# Fitting a nanobody to the proteolytic domain of Lon protease 2

The target is the proteolytic domain of Lon protease 2 from Sorangium cellulosum. The site combines helices, loops and a little strand, with leucines lying among charged and aromatic side chains. The binder is a nanobody with three binding loops, CDR1 to CDR3.

Target sequence: TLQPGVATGLAWTPAGGEILFIEATKMPGKGNVVLTGNMRNVMQESASTAVSFVRSKADRLHLDPEWLKEIDLHVHIPQHGTPKDGPSAGVTMFAAVASLLLGAPVRSDVAMTGEISLRGRVMPVGGVKEKLLAAHRAGIRHVLIPAKNRRDLEDVPQDVKDQIKITMVSSMEEILPLVLEP

Starting nanobody: EVQLVESGGGLVQPGGSLRLSCAASGFTSISSSWIGWVRRAPGKGEELVARILPSIGYTSYADSVKGRFTISADISKNTAYLQMNSLRVEDTAVYYCARDKRRSPGFPFDLLYWGQGTLVTVSS

A model of the two together, with the target as the first chain:
Amino acid sequence: TLQPGVATGLAWTPAGGEILFIEATKMPGKGNVVLTGNMRNVMQESASTAVSFVRSKADRLHLDPEWLKEIDLHVHIPQHGTPKDGPSAGVTMFAAVASLLLGAPVRSDVAMTGEISLRGRVMPVGGVKEKLLAAHRAGIRHVLIPAKNRRDLEDVPQDVKDQIKITMVSSMEEILPLVLEP
Amino acid sequence: EVQLVESGGGLVQPGGSLRLSCAASGFTSISSSWIGWVRRAPGKGEELVARILPSIGYTSYADSVKGRFTISADISKNTAYLQMNSLRVEDTAVYYCARDKRRSPGFPFDLLYWGQGTLVTVSS
């Protein structure tokens, strides 16, 4: 059964592309954010940005801002044998946190990559080819990438592009209806 | 003061279609509210059939209706809709429009405003 607060991202390392799972949970607290899973500095900043963006959109998400001050959030990367860094899991962290708070699971057949901004833009990332190859190897049928990475698709084998639905996104507002389980 | 008025129910044959409407009054917008459809069939409890959060365009459905029903909202008319296609006898129920309270501890649909309901009968 799908659980809210889990999202699938795509990472790129010197060993190639790989699937990255982001888990979020909540507990009674004082509005603190705990980050675990061997995240380095840039990824920690991406996680904090994702949480801040969700909080800034409380009204649009039908969330009580006072309740948000009474819970702690914990964002975790289970596959932490190799340190993770970089900004490209930002959209994935956003999706996981929003999914958790809305009680709406993320689809298990979708993966995503992209850097987020506090103003709700999805910024381009590196390693798109390797990330799509990893998604393909993992049997992922739907991938979201930043619209500004369109040209990076030119390097991706056609058979991969034929087997994966690729959706380009430019705004964080586009993410949730695309990735949350209907 | 807040009212939800359902309409569009009726008698329909299996395989047919109906469109339910939920007009909301007593507040300025449904945009940042969860709006949902709950049905109650004879001998069964309540089933959340579909819900929408119009502000972000997110919709979700019960497994029993996925692919057949579509929920939508027209914020300018302050109205939500449930398009029901490929209707089956087991879809026979009273359908209620419901609105959720802002998420907080002890949430969610426990604190809904409910309409009067509209009867949908699917029969040969």
């Amino acid at each position: 059964t799908l659980q809210p607060g889990v999202a699938t991202g795509l990472a790129w390392t010197p060993a190639g592309g790989e699937i990255l799972f982001i888990e979020a949970t909540k507990m009674p607290g004082k509005g603190n954010v705990v980050l675990t899973g061997n995240m380095r500095n840039v990824m920690q900043e991406s996680a904090s940005t994702a949480v801040s963006f969700v909080r800034s959109k409380a009204d649009r998400l039908h969330l009580d801002p006072e309740w948000l001050k009474e819970i702690d959030l914990h964002v975790h990367i289970p596959q932490h044998g190799t340190p993770k860094d970089g900004p490209s899991a930002g959209v994935t962290m956003f999706a996981a946190v929003a999914s958790l708070l809305l009680g709406a699971p993320v689809r298990s057949d979708v993966a995503m990559t992209g850097e987020i901004s506090l103003r709700g833009r999805v910024m381009p990332v590196g390693g798109v080819k390797e990330k799509l190859l990893a998604a393909h190897r993992a049997g992922i049928r739907h991938v979201l990438i930043p619209a500004k990475n369109r040209r990076d698709l030119e390097d991706v084998p056609q058979d991969v592009k034929d087997q994966i639905k690729i959706t380009m996104v430019s705004s964080m507002e586009e993410i949730l209806p695309l990735v949350l389980e209907p | 003061e807040v009212q939800l008025v359902e309409s569009g129910g009726g008698l329909v044959q299996p395989g047919g279609s109906l469109r339910l409407s939920c007009a909301a009054s007593g507040f300025t917008s449904i945009s940042s509210s969860w709006i949902g459809w709950v049905r109650r069939a004879p001998g069964k409890g309540e089933e959340l059939v579909a819900r929408i959060l119009p502000s972000i365009g997110y919709t979700s459905y019960a497994d029993s209706v996925k692919g057949r029903f579509t929920i939508s909202a027209d914020i300018s008319k302050n109205t939500a809709y449930l398009q029901m296609n490929s209707l089956r006898v087991e879809d026979t129920a009273v359908y209620y429009c419901a609105r959720d309270k802002r998420r907080s501890p002890g949430f969610p649909f426990d604190l809904l405003y409910w309409g009067q309901g509209t009867l949908v009968t699917v029969s040969s």

All structures and binding outcomes here are computed predictions, not laboratory measurements. Residues are numbered sequentially along each chain, not by an antibody convention. Each design is made from and compared with the current lead, initially the starting nanobody.

## 1. What does S33A+D100P do beside the target's H62?

The binder's S33 in CDR1 and D100 in CDR3 both only graze that histidine. Replacing them is predicted to destabilize the complex, so the starting nanobody remains the lead.

The binder shifts. Its A33 backbone hydrogen-bonds to target H62, its L53 rests against the same residue, and its R51 bonds to the backbone of target L102 and G103. However, binder S32 loses its hydrogen bonds to target D59 and H62, and binder W34 leaves the histidine. These losses may outweigh the gains.

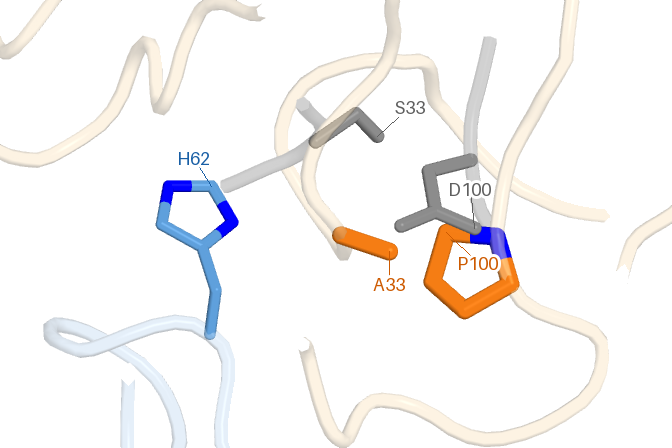
S33A+D100P beside target H62, with old side chains in gray, new ones in orange and target residues in blue. In every panel, a dashed line is a polar contact in that particular model; the discussion ignores those that don't recur across predictions.

## 2. How does CDR3 respond to K101R+R102D+R103G?

All three original residues hydrogen-bond through their backbones to target H62. Binder R102 also forms a salt bridge with target D59 and lies against target H62 and D64.

Computed binding goes down sharply, and the nanobody has no reliable placement. Putting aspartate near the target's acidic residues could cause repulsion, and glycine could loosen the loop, but the effects cannot be separated.

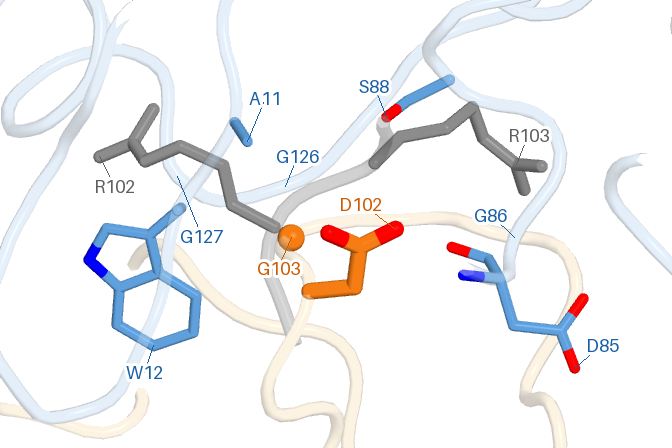
The R102D+R103G substitutions, shown with target residues including W12, D85 and S88.

## 3. Does T59H matter at the edge of the site?

The binder's T59, in CDR2, makes only glancing contact with target E181 and P182. The substitution is predicted to be neutral and is not kept. Histidine brushes the same residues just as lightly, which suggests that this side chain contributes little to the interface.

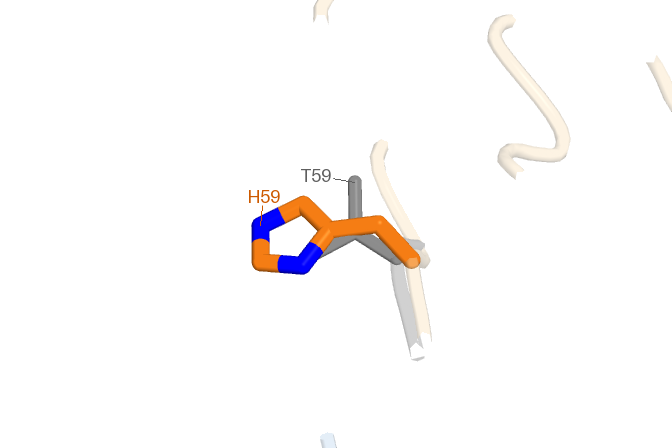
The T59H substitution in the binder.

## 4. What follows from S33G+R103P?

Binder S33 sits at the fringe of target H62, while binder R103 shares a backbone-to-backbone hydrogen bond with it. Computed binding is essentially unchanged, and the current lead stays.

Proline, which has no backbone NH to donate, instead nestles against target H62, L63 and D64, and binder D100 also settles against the histidine. Elsewhere, binder S32, S60 and K66 lose contacts with target D59, P182 and E181, respectively. The gains and losses plausibly cancel.

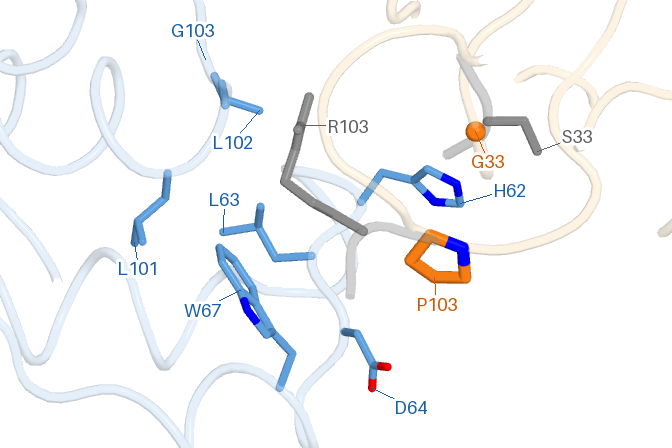
S33G+R103P with target residues including H62, L63, D64 and W67.

## 5. What happens with R102S+R103P+P105A?

In the current lead, binder R102 pairs with target D59, binder R103 bonds to the backbone of target H62, and binder P105 rests on target W67. The combination is computed to be strongly unfavorable.

No dependable binding arrangement emerges. Since R103P is tolerated in design 4, losing the salt bridge or the proline ring at 105 may be to blame, though neither is tested alone here.

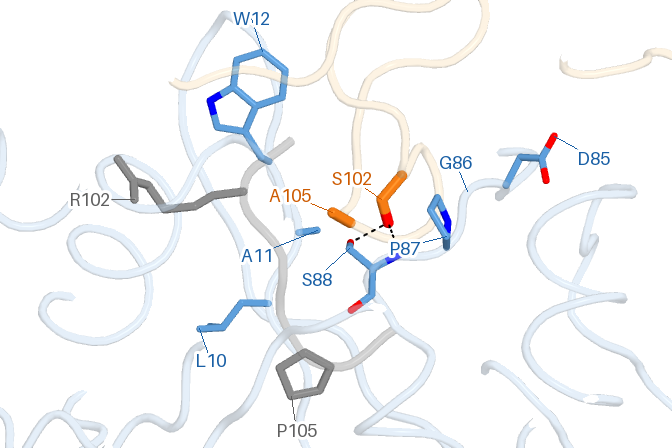
The R102S+P105A substitutions, with target residues including W12, D85 and P87.

## 6. What is the effect of R51Y on its own?

The binder's R51, in CDR2, only skims target G103 and A104. Tyrosine here is predicted to destabilize the complex severely, leaving the nanobody's position uncertain.

Such light contact does not explain so large an effect. A rigid aromatic ring may not fit where a flexible arginine does, or the arginine may support neighboring binder loops.

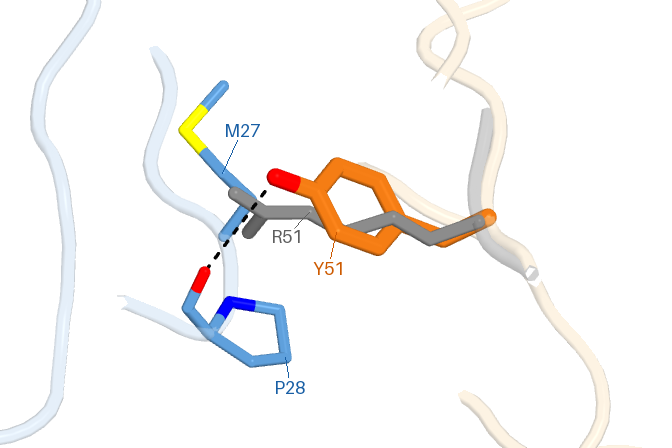
R51Y with target M27 and P28.

## 7. How does R102K+R103K+P108D compare with the current lead?

Both binder arginines use their backbones to hold target H62, and R102 adds its salt bridge to target D59. Binder P108 has no lasting contact with the target. The set is predicted to be neutral and is not carried forward.

The binder's K103 takes over the salt bridge and lies along target H62, L63 and D64, while its K102 keeps only faint contact and its D108 stays clear. Binder D100 meets target H62 and binder G106 bonds to the backbone of target L102, but binder K101 loses its hydrogen bond. The loop seems to trade one set of contacts for a comparable one.

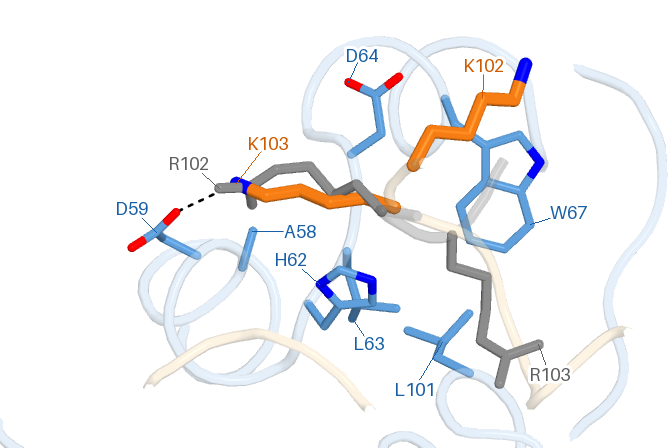
The R102K+R103K substitutions, with target residues including D59, H62, L63 and D64.

## 8. What do the tryptophans of R103W+P105W bring?

They replace binder R103, which bonds to the backbone of target H62, and binder P105, which leans on target W67. The pair is predicted to be highly deleterious, and the binder cannot be placed with confidence. Two large rings may be more than this stretch of CDR3 can accommodate, and removing proline may also alter its shape.

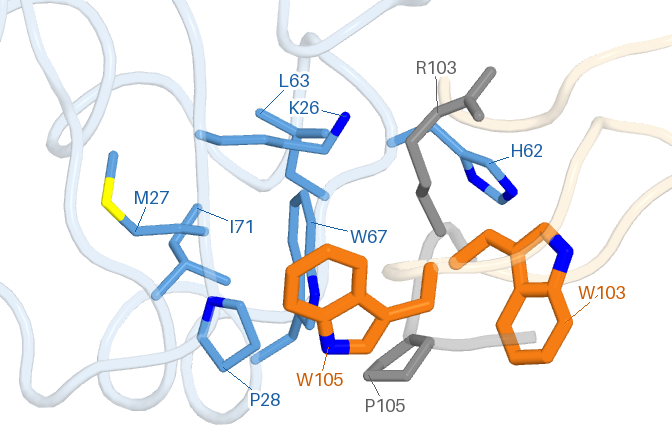
R103W+P105W with target residues including K26, H62 and W67.

## 9. Where does S55T+Y58M+F107Y take the design?

Binder S55 hydrogen-bonds to target R60. Binder Y58 lies against target A104, L180 and E181 and bonds to the backbone of the last, while binder F107 has no consistent partner on the target.

Computed binding falls steeply, with no trustworthy arrangement to inspect. Methionine lacks tyrosine's ring and hydroxyl, making Y58M a plausible cause, but the other substitutions could contribute.

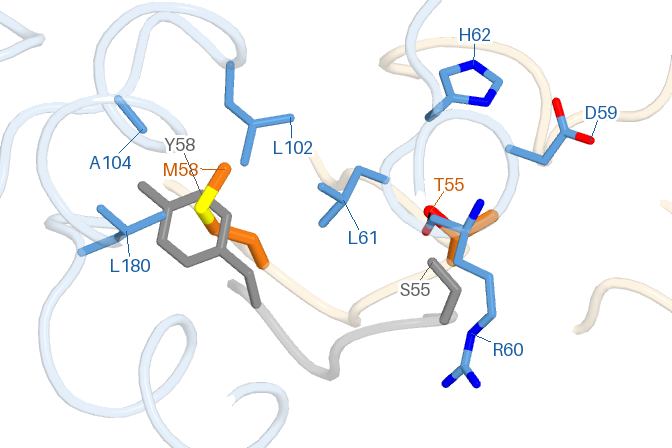
The S55T+Y58M substitutions, with target residues including R60, A104 and L180.

## 10. How does P105F fare next to the target's W67?

The binder's P105 sits against that tryptophan. Exchanging it for phenylalanine is computed to be unfavorable, and the binding geometry becomes uncertain. Proline both restrains the backbone and offers a compact surface to aromatic rings, a combination that phenylalanine probably cannot reproduce here.

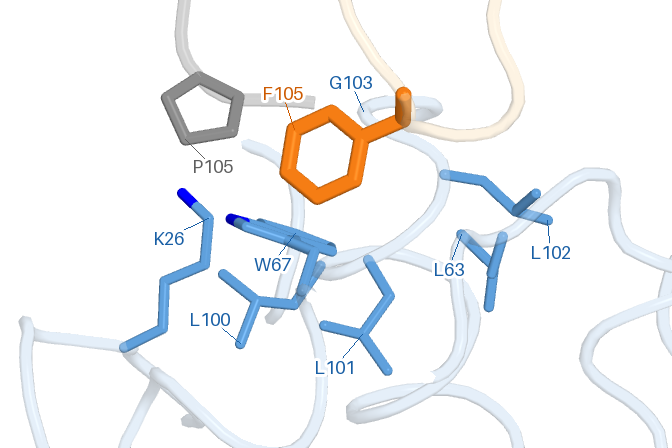
P105F with target residues including L63, W67 and L101.

## 11. What comes of S33Y+K101S?

Binder S33 lightly touches target H62, and the backbone of binder K101 hydrogen-bonds to it. Computed binding goes down, so the starting nanobody is still the lead. The complex is too uncertain to assign new contacts. Tyrosine might crowd the histidine, although the loss of lysine could matter too.

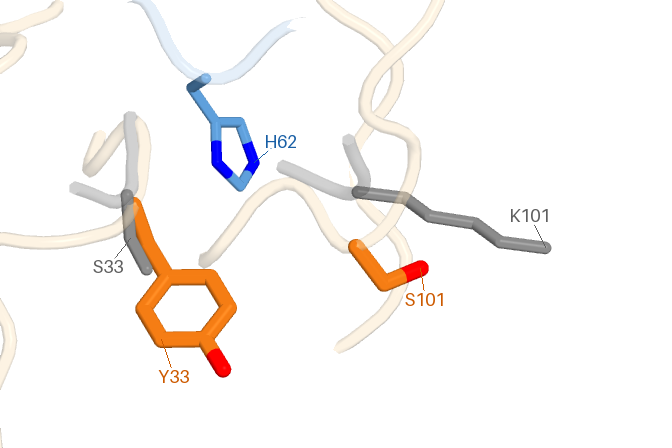
S33Y+K101S with target H62.

## 12. What does R102K+R103K+S104R do in CDR3?

The binder's R102 contacts target D59, H62 and D64, its R103 bonds to target H62, and its S104 just reaches target D64. This set is predicted to stabilize the complex and becomes the current lead.

Binder K103 stretches along target H62, L63 and D64, forming a backbone-to-backbone hydrogen bond with the aspartate. Binder R104 lies against target W67, and binder P105 gains contact with target L101. The binder's K102 keeps a backbone bond to the histidine but has no salt bridge, and its K101 loses its own bond. Arginine's flat, charged end suits a tryptophan ring, so closer packing here may outweigh the lost polar contacts.

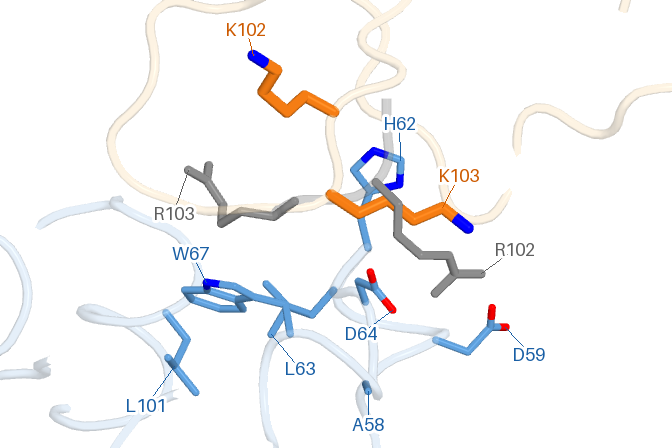
The R102K+R103K substitutions, with target residues including H62, L63, D64 and W67.

## 13. Does P108D alone make a difference?

The binder's P108 has no persistent contact with the target. The substitution is predicted to be beneficial and is carried forward.

Aspartate does not engage the target either, but contacts appear elsewhere: binder W34 with target L102, binder R51 with the backbone of target G103, and binder D100 with target H62. The effect is probably indirect, through loop shape. This design also differs from the neutral design 7 only by S104R, which supports a real contribution from that arginine in the predictions.

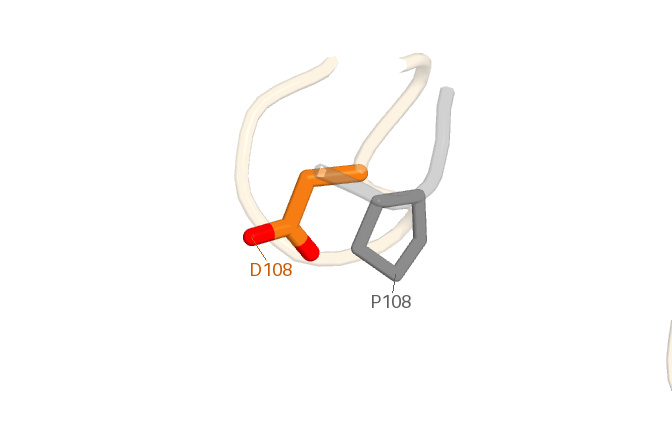
The P108D substitution in the binder.

## 14. How does S33A+D100P behave in the current lead?

Binder S33 still only grazes target H62, whereas binder D100 now presses against it and hydrogen-bonds to it through both backbone and side chain. Computed binding goes up slightly, and this design takes the lead.

The binder's A33 and P100 hardly touch the histidine, so contacts do not explain the gain. Proline may steady the remodeled CDR3. The same pair is computed to be unfavorable in design 1, so its effect depends on the surrounding sequence.

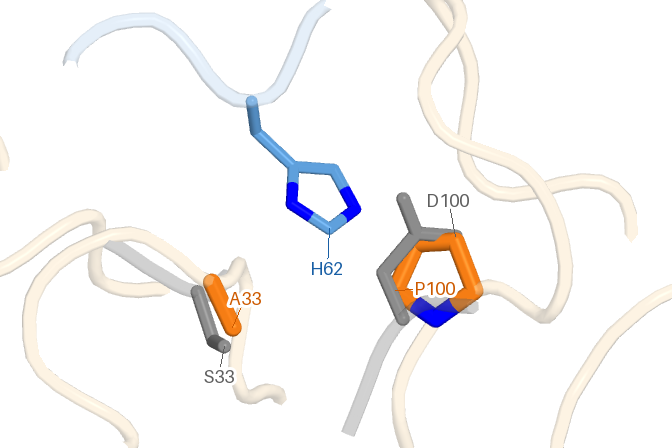
S33A+D100P with target H62.

## 15. What changes with P100L?

The binder's P100 has only marginal contact with target H62. Leucine is predicted to be strongly deleterious and is not kept, and the nanobody no longer has a well-defined placement. Since both aspartate and proline are accommodated here, leucine's greasy bulk may disturb the base of CDR3.

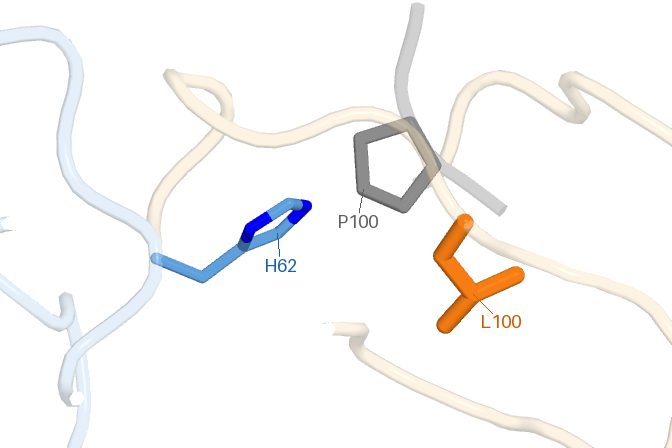
P100L with target H62.

## 16. How does K103V affect the complex?

Binder K103 runs along target H62, L63 and D64 and bonds to the backbone of the last. Valine is computed to be very unfavorable, so lysine stays.

The contacts do not account for this. Valine preserves them, and binder Y58, P100 and P105 even gain packing against target P177, H62 and L102, respectively. A branched side chain may strain the loop, or positive charge may help near the target's aspartates, although uncharged proline is tolerated in the different setting of design 4.

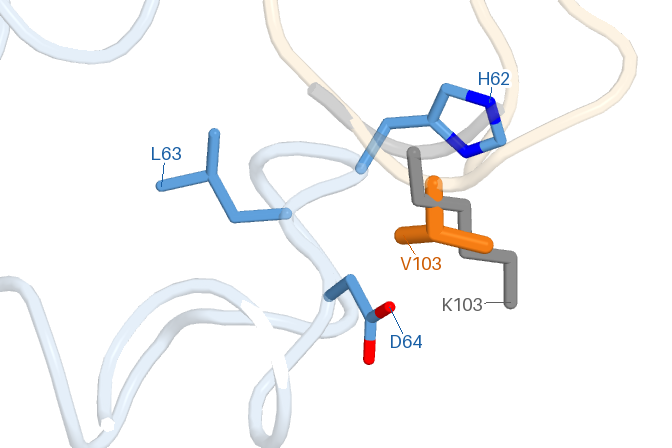
K103V with target H62, L63 and D64.

## Which design comes out best, and what does this target want?

Design 14 is the best overall, with computed binding far above that of the starting nanobody. It carries S33A+D100P+R102K+R103K+S104R+P108D, and its interface is predicted with confidence.

Final nanobody: EVQLVESGGGLVQPGGSLRLSCAASGFTSISSAWIGWVRRAPGKGEELVARILPSIGYTSYADSVKGRFTISADISKNTAYLQMNSLRVEDTAVYYCARPKKKRPGFDFDLLYWGQGTLVTVSS

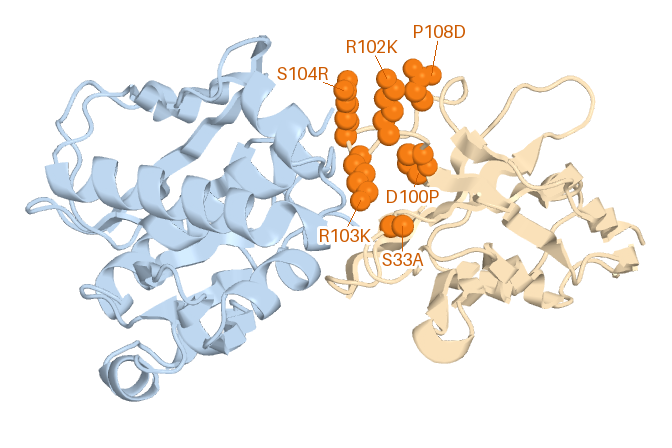
The final complex, with the target in pale blue, the binder in pale orange and side chains that differ from the start as orange spheres.

The predictions favor a binder that surrounds the target's H62 to D64 loop and covers its W67. In CDR3, that means a long, flexible lysine at 103 along the loop, arginine at 104 against the tryptophan, and a compact proline at 105 against target W67 and L101. Binder D108 appears to help indirectly, and the A33 and P100 pair adds a little once CDR3 is remodeled.

The rest of the modeled interface uses original residues, most never varied alone. Aromatic and hydrophobic side chains supply packing: binder W34 on target H62 and L102, binder L53 and I56 on target L61, and binder Y58 on target A104 and L180. Small polar binder residues S32 and S55 hydrogen-bond to target H62 and R60, respectively. Long basic side chains reach farther, with binder R51 bonding to the backbone of target G103 and binder K66 pairing with target E181.

The predictions argue against tyrosine at binder position 51, leucine at 100, valine at 103 and phenylalanine at 105. They also disfavor the combinations that remove both positive charges at 102 and 103, load CDR3 with tryptophans, or replace binder S55, Y58 and F107 together. Overall, they seem to favor a well-shaped CDR3 over larger side chains or extra contacts alone.